Substitutions in a minibinder against ketol-acid reductoisomerase

The target is the N-terminal Rossmann domain of ketol-acid reductoisomerase (NADP(+)) from Dehalococcoides mccartyi, an enzyme of branched-chain amino acid synthesis.

Target sequence: MAVIYYDKDCDLSLIEKKIIGIVGYGAQGHAHAQNLRDSGLKVIVACVEGGRGWKKATADGFEVMCVAEMAKKADIIMMLAPDTSQAKIYKDSVEQGLTPGKMLMFAHGFNIHYGQIVPPSFVDVTMIAPKCPGYMLRQVFTEGAGAPSLIAVEQDASGKAKEIALAYAKGIGSNRAGVLET

The binder has 66 residues and starts as: DERLRFLRALRERLRREGFSEEAIEFMERAFKGNPKSVAKFFRKFAGDPEFWAVFIEAYDEFEESQ

The site takes in loop, helix and strand residues between target Lys131 and Leu150, along with Arg176 to Gly178, Leu180 and residues near the target's N terminus. All structures and binding outcomes here are predicted by computation, and none is measured in a laboratory. Each variant is made from the baseline, the best design so far, and compared with it.

1. What does W52L do in binder helix 4? The starting design has no reliable placement on the target, so no contacts can be assigned to Trp52. Result: The variant ranks higher and becomes the baseline. Leu52 rests against target Pro148 and Leu180, suggesting that this nonpolar patch accommodates leucine more readily than a bulky indole.

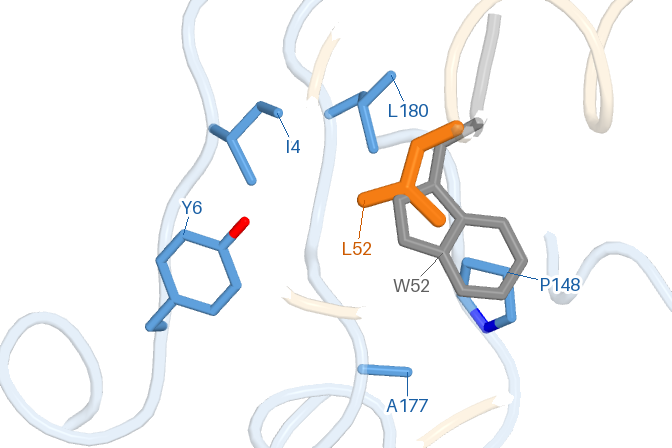
W52L near target Ile4, Pro148 and Leu180, with the old side chain gray, the new one orange and target residues blue. Each close-up shows one of several predicted models, with close polar atoms joined by dashes; the text goes by what most predictions agree on, which may be fewer bonds.

2. How does Y59H fare, given that Tyr59 in binder helix 4 lies along target Lys131, Cys132 and Pro133 and hydrogen bonds to the Cys132 backbone? Result: Predicted binding is weaker, and Tyr59 stays. The binder can no longer be placed with confidence, perhaps because the shorter, more polar histidine covers this loop less well.

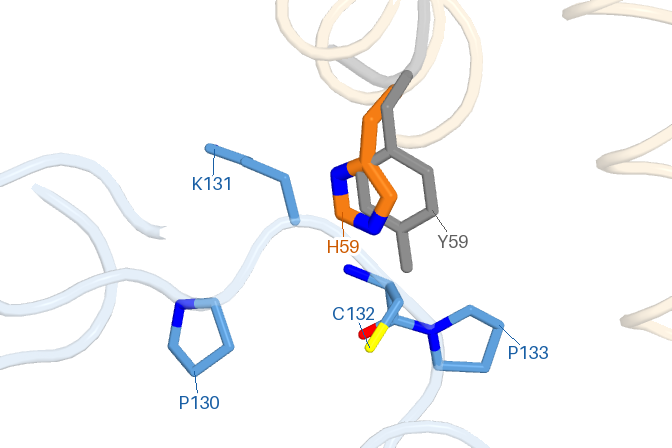
Y59H beside target Lys131, Cys132 and Pro133.

3. What follows from V38A in binder helix 3, where Val38 touches target Met136 and Val140? Result: The variant scores about level with the baseline and is not adopted. Ala38 only grazes Val140, and binder Ala39 loses its contact with that residue, so these contacts seem to contribute little at this stage.

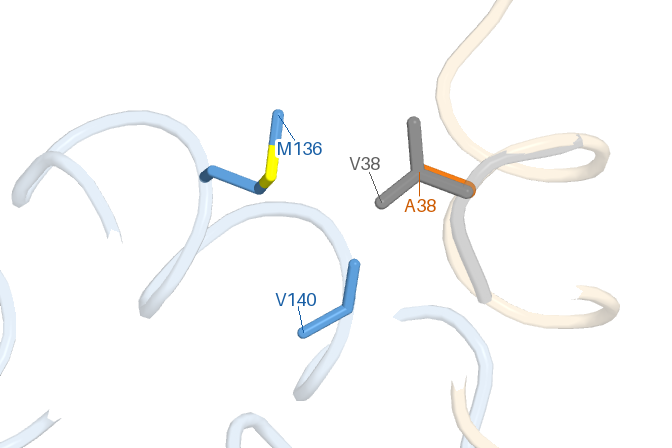
V38A with target Met136 and Val140.

4. Binder Phe55, in helix 4, contacts target Lys131 and Pro148. What does F55Y do? Result: It is predicted to strengthen binding and is carried forward. Tyr55 keeps both contacts and adds a hydrogen bond to the Lys131 backbone. That bond plausibly outweighs the loss of contact between binder Arg43 and target Ala145.

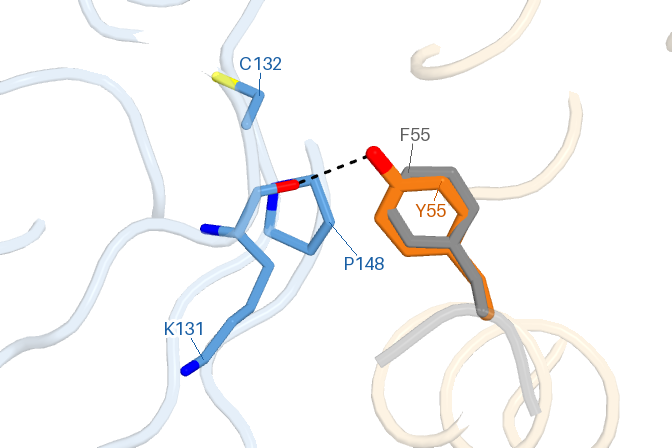
F55Y with target Lys131, Cys132 and Pro148.

5. What happens with A23G+F41L, in binder helices 2 and 3, where neither original residue consistently touches the target? Result: The pair scores above the baseline, and both are kept. The new residues also lack steady contacts, but binder Phe42, Arg43 and Phe45 now reach target Cys132, Ala145 and Pro148, respectively. Binder Ala46 loses target Ala177, and binder Pro49 loses target Ile4. Helix 3 may have settled differently, though neither substitution can be credited alone.

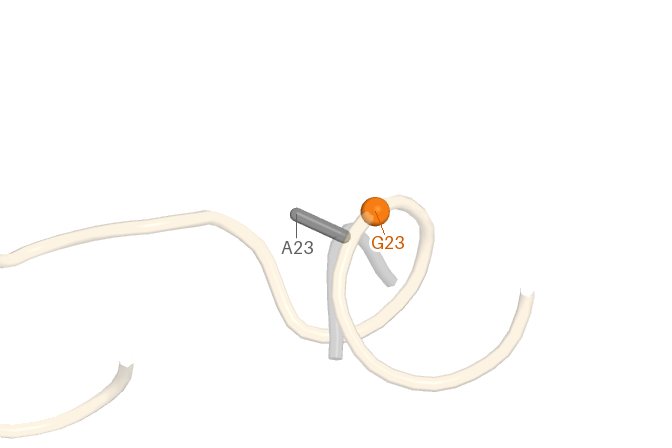
A23G, with no target residue near enough to draw.

6. How does A39S affect binder helix 3, where Ala39 sits against target Val140 and Glu143? Result: The variant ranks lower and is set aside. Ser39 hydrogen bonds to Glu143 but gives up alanine's packing. A hydroxyl must shed water to enter an interface, and the new bond may not repay that cost.

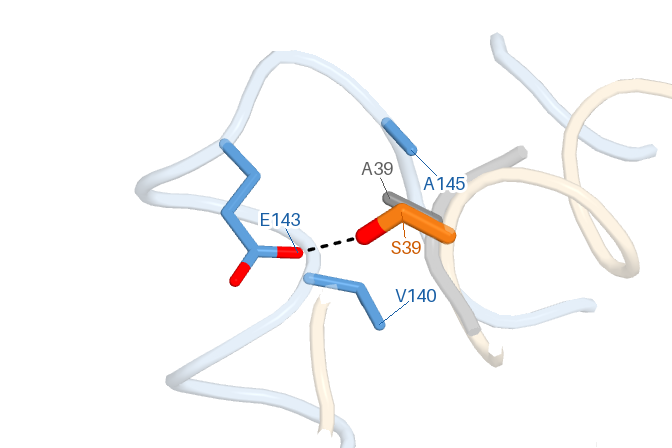
A39S near target Val140, Glu143 and Ala145.

7. Binder Leu52 now meets target Ile4, Pro148 and Gly178. What does L52F change? Result: Predicted binding is much weaker, so leucine remains. Phe52 keeps those partners and adds target Leu180, but binder Ile56 loses Leu180 and binder Asp60 loses target Lys131. The ring probably pushes the rest of helix 4 out of position.

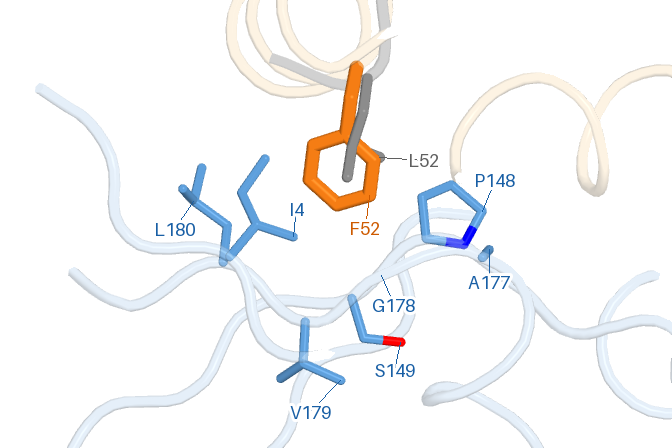
L52F among target Ile4, Pro148, Gly178 and Leu180.

8. What does Y59M do where the binder's tyrosine spans target Lys131, Cys132 and Pro133? Result: The variant scores far below the baseline and is dropped. Met59 touches only Lys131, which loses binder Asp60 and forms a salt bridge with binder Glu63. A flexible side chain and a new charge pair apparently cannot replace the broad ring.

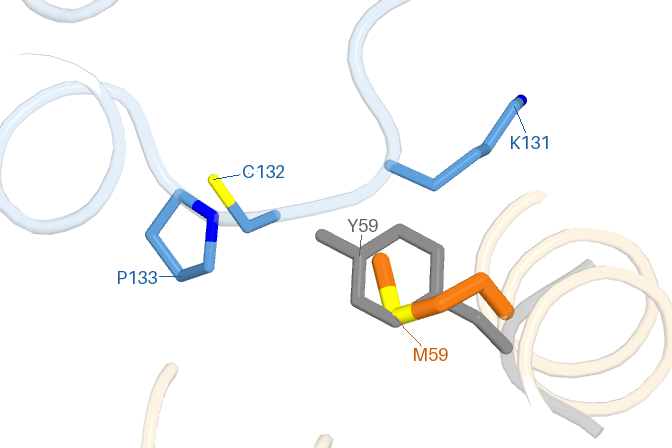
Y59M alongside target Lys131, Cys132 and Pro133.

9. Phe42, in binder helix 3, nestles among target Cys132, Met136, Val140, Ala147 and Pro148. How does F42Y compare? Result: It is a poorer predicted binder, and Phe42 stays. Tyr42 gains target Gly146 but loses Cys132 and Met136, and binder Phe31 also loses Met136. This largely nonpolar pocket seems to offer the hydroxyl no partner, which may displace the ring.

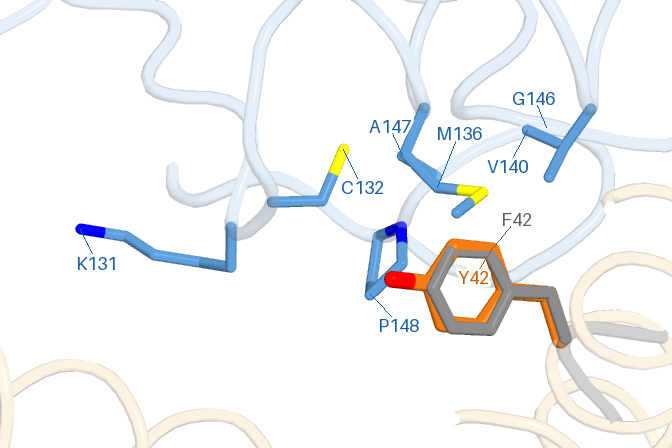
F42Y amid target Cys132, Met136, Val140, Gly146 and Pro148.

10. What comes of Y59Q, which puts an amide where binder Tyr59 meets target Lys131, Cys132 and Pro133? Result: It ranks far lower, leaving the baseline unchanged. Gln59 reaches only Lys131. Binder Glu63 again forms a salt bridge to that lysine, while binder Tyr55 and Asp60 no longer lie against it. Together with histidine and methionine, this suggests the loop favors a large aromatic face.

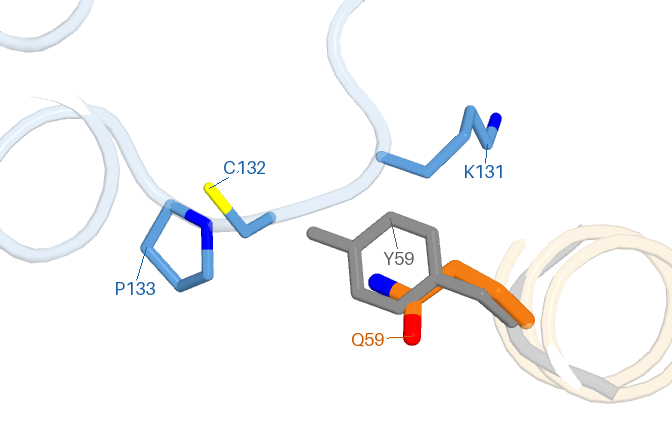
Y59Q next to target Lys131, Cys132 and Pro133.

11. What is the effect of K36N in binder helix 3, where Lys36 leans on target Glu143? Result: It is predicted to weaken binding and is not kept. Asn36 makes no lasting target contact, and binder Phe42 loses target Met136. Lysine's reach, and perhaps its positive charge, may suit the nearby glutamate.

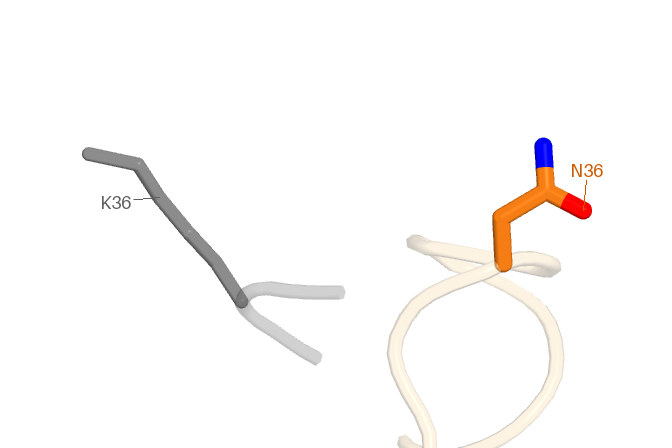
K36N, with the old binder laid onto the new pose and no target residue close enough to draw.

12. How does L52W fare, returning the starting residue where binder Leu52 touches target Ile4, Pro148 and Gly178? Result: This is a much poorer predicted binder, and Leu52 is retained. Trp52 contacts target Pro148, Ala177 and Leu180 and hydrogen bonds to the Ala177 backbone. However, binder Phe42 loses target Cys132, and binder Phe45 loses Pro148 and Ala177. As with phenylalanine, bulk here appears to unseat other interface residues.

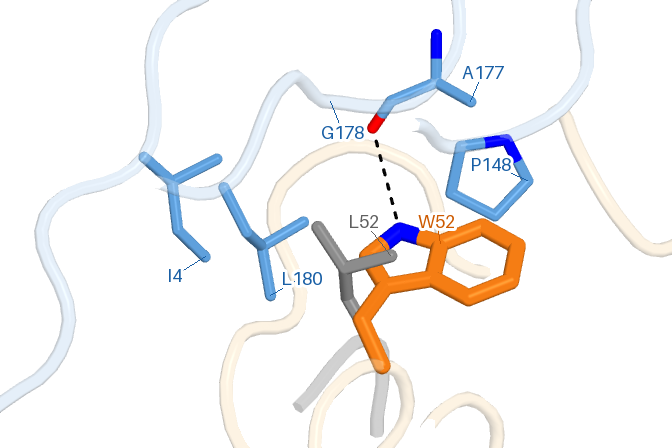
L52W with target Ile4, Pro148, Ala177 and Leu180.

13. Ala53, in binder helix 4, has no consistent target contact. What does A53V do? Result: Predicted binding is stronger, and the variant becomes the baseline. Val53 reaches target Leu180, and binder Ile56 gains target Pro148. The added methyl groups probably extend the nonpolar interface at its edge.

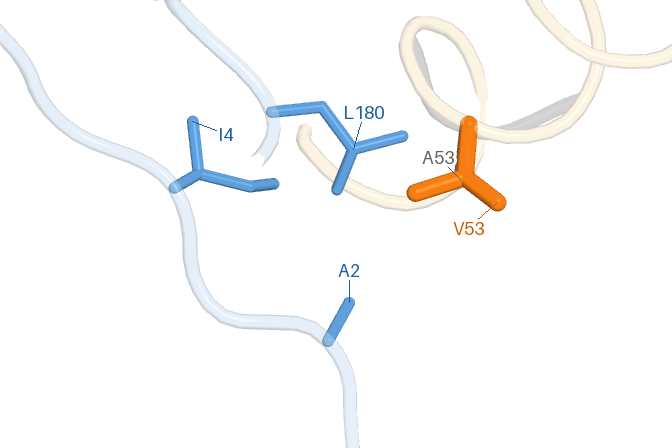
A53V near target Ala2, Ile4 and Leu180.

14. What about L52I+Y55M? Binder Leu52 touches target Ile4, Pro148 and Gly178, while binder Tyr55 touches target Pro148 and Lys131 and hydrogen bonds to the latter's backbone. Result: The pair ranks far lower and is discarded. Ile52 retains only Ile4, and Met55 only Pro148. Binder Phe31 loses target Met136, and binder Phe45 loses target Pro148 and Ala177. Meanwhile binder Glu2 reaches target Pro133, and binder Arg3 reaches target Tyr135 and Met136, suggesting a tilted binder. Altered branching, the missing ring or the lost hydrogen bond could each contribute.

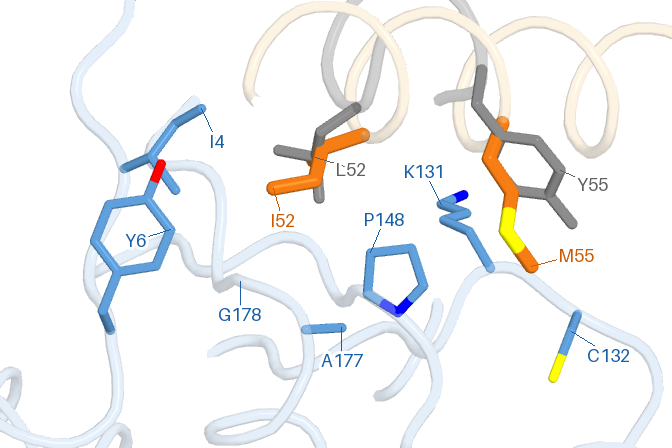
L52I+Y55M with target Ile4, Lys131, Pro148 and Gly178.

15. How does L4E+E17M perform in binder helix 1, where neither Leu4 nor Glu17 steadily touches the target? Result: It scores far below the baseline, and neither substitution is kept. The new residues make no steady target contact either, so the contacts do not explain the drop.

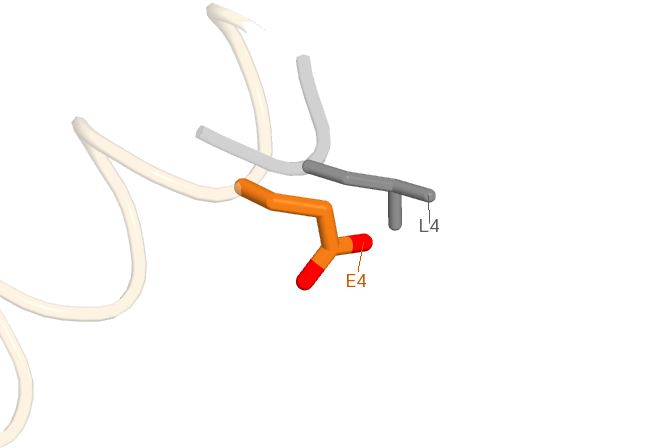
L4E, with no target residue within drawing distance.

16. What does V38P do where binder Val38 meets target Met136 and Val140? Result: The variant ranks lower, and valine stays. Pro38 keeps both contacts, and binder Ser37 now touches target Gln139 and hydrogen bonds to target Glu143. Yet binder Pro35 loses Gln139, and binder Phe42 loses Met136. Since alanine is tolerated on an earlier baseline, proline's backbone constraint is a likelier cause than its size.

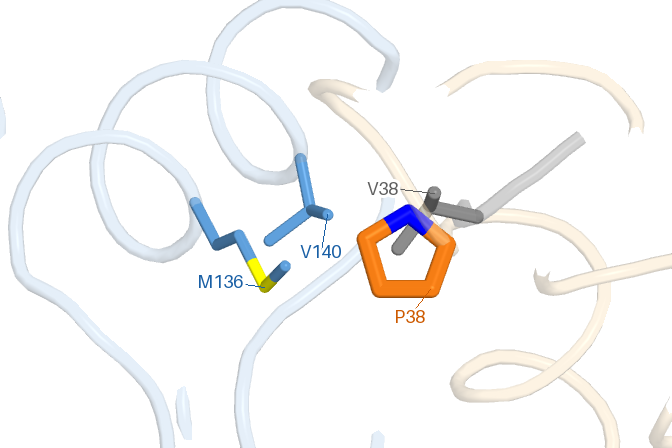
V38P beside target Met136 and Val140.

The best design is variant 13, which carries A23G+F41L+W52L+A53V+F55Y. It ranks far higher than the start and has a confidently predicted interface.

Final sequence: DERLRFLRALRERLRREGFSEEGIEFMERAFKGNPKSVAKLFRKFAGDPEFLVVYIEAYDEFEESQ

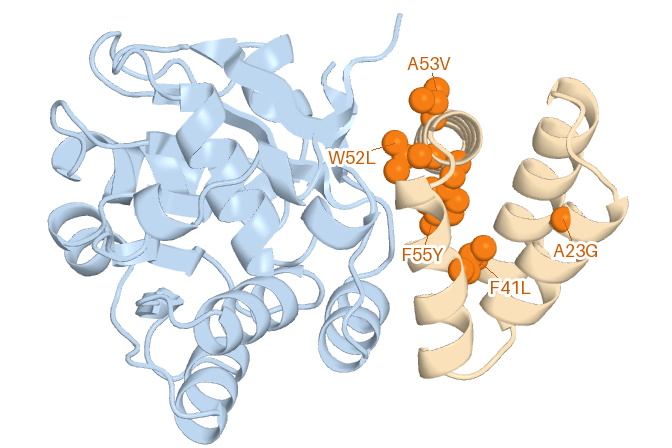
The final complex, with the target pale blue, the binder pale orange and side chains that differ from the start as orange spheres.

What does this target want from a binder? The predictions favor a largely nonpolar face built from helices 3 and 4. On binder helix 4, they favor leucine at 52 against target Ile4 and Pro148, valine at 53 against target Leu180, and tyrosines at 55 and 59 along the target's Lys131 loop, with Tyr55 hydrogen bonding to its backbone. Binder Ile56 adds nonpolar contact and binder Asp60 forms a salt bridge with Lys131, though neither is varied here.

On binder helix 3, the predictions favor phenylalanine at 42 in the pocket lined by target Met136, Val140 and Pro148, alanine at 39, and lysine at 36 near target Glu143. Position 38 accepts valine or alanine, while binder Gly23 and Leu41 are supported only as a pair.

The predictions disfavor aromatic bulk at 52, smaller or flexible replacements for Tyr59, hydroxyls at 39 and 42, asparagine at 36, proline at 38, and the pairs L52I+Y55M and L4E+E17M. In these models, a new hydrogen bond looks most useful when the residue making it also keeps its existing packing.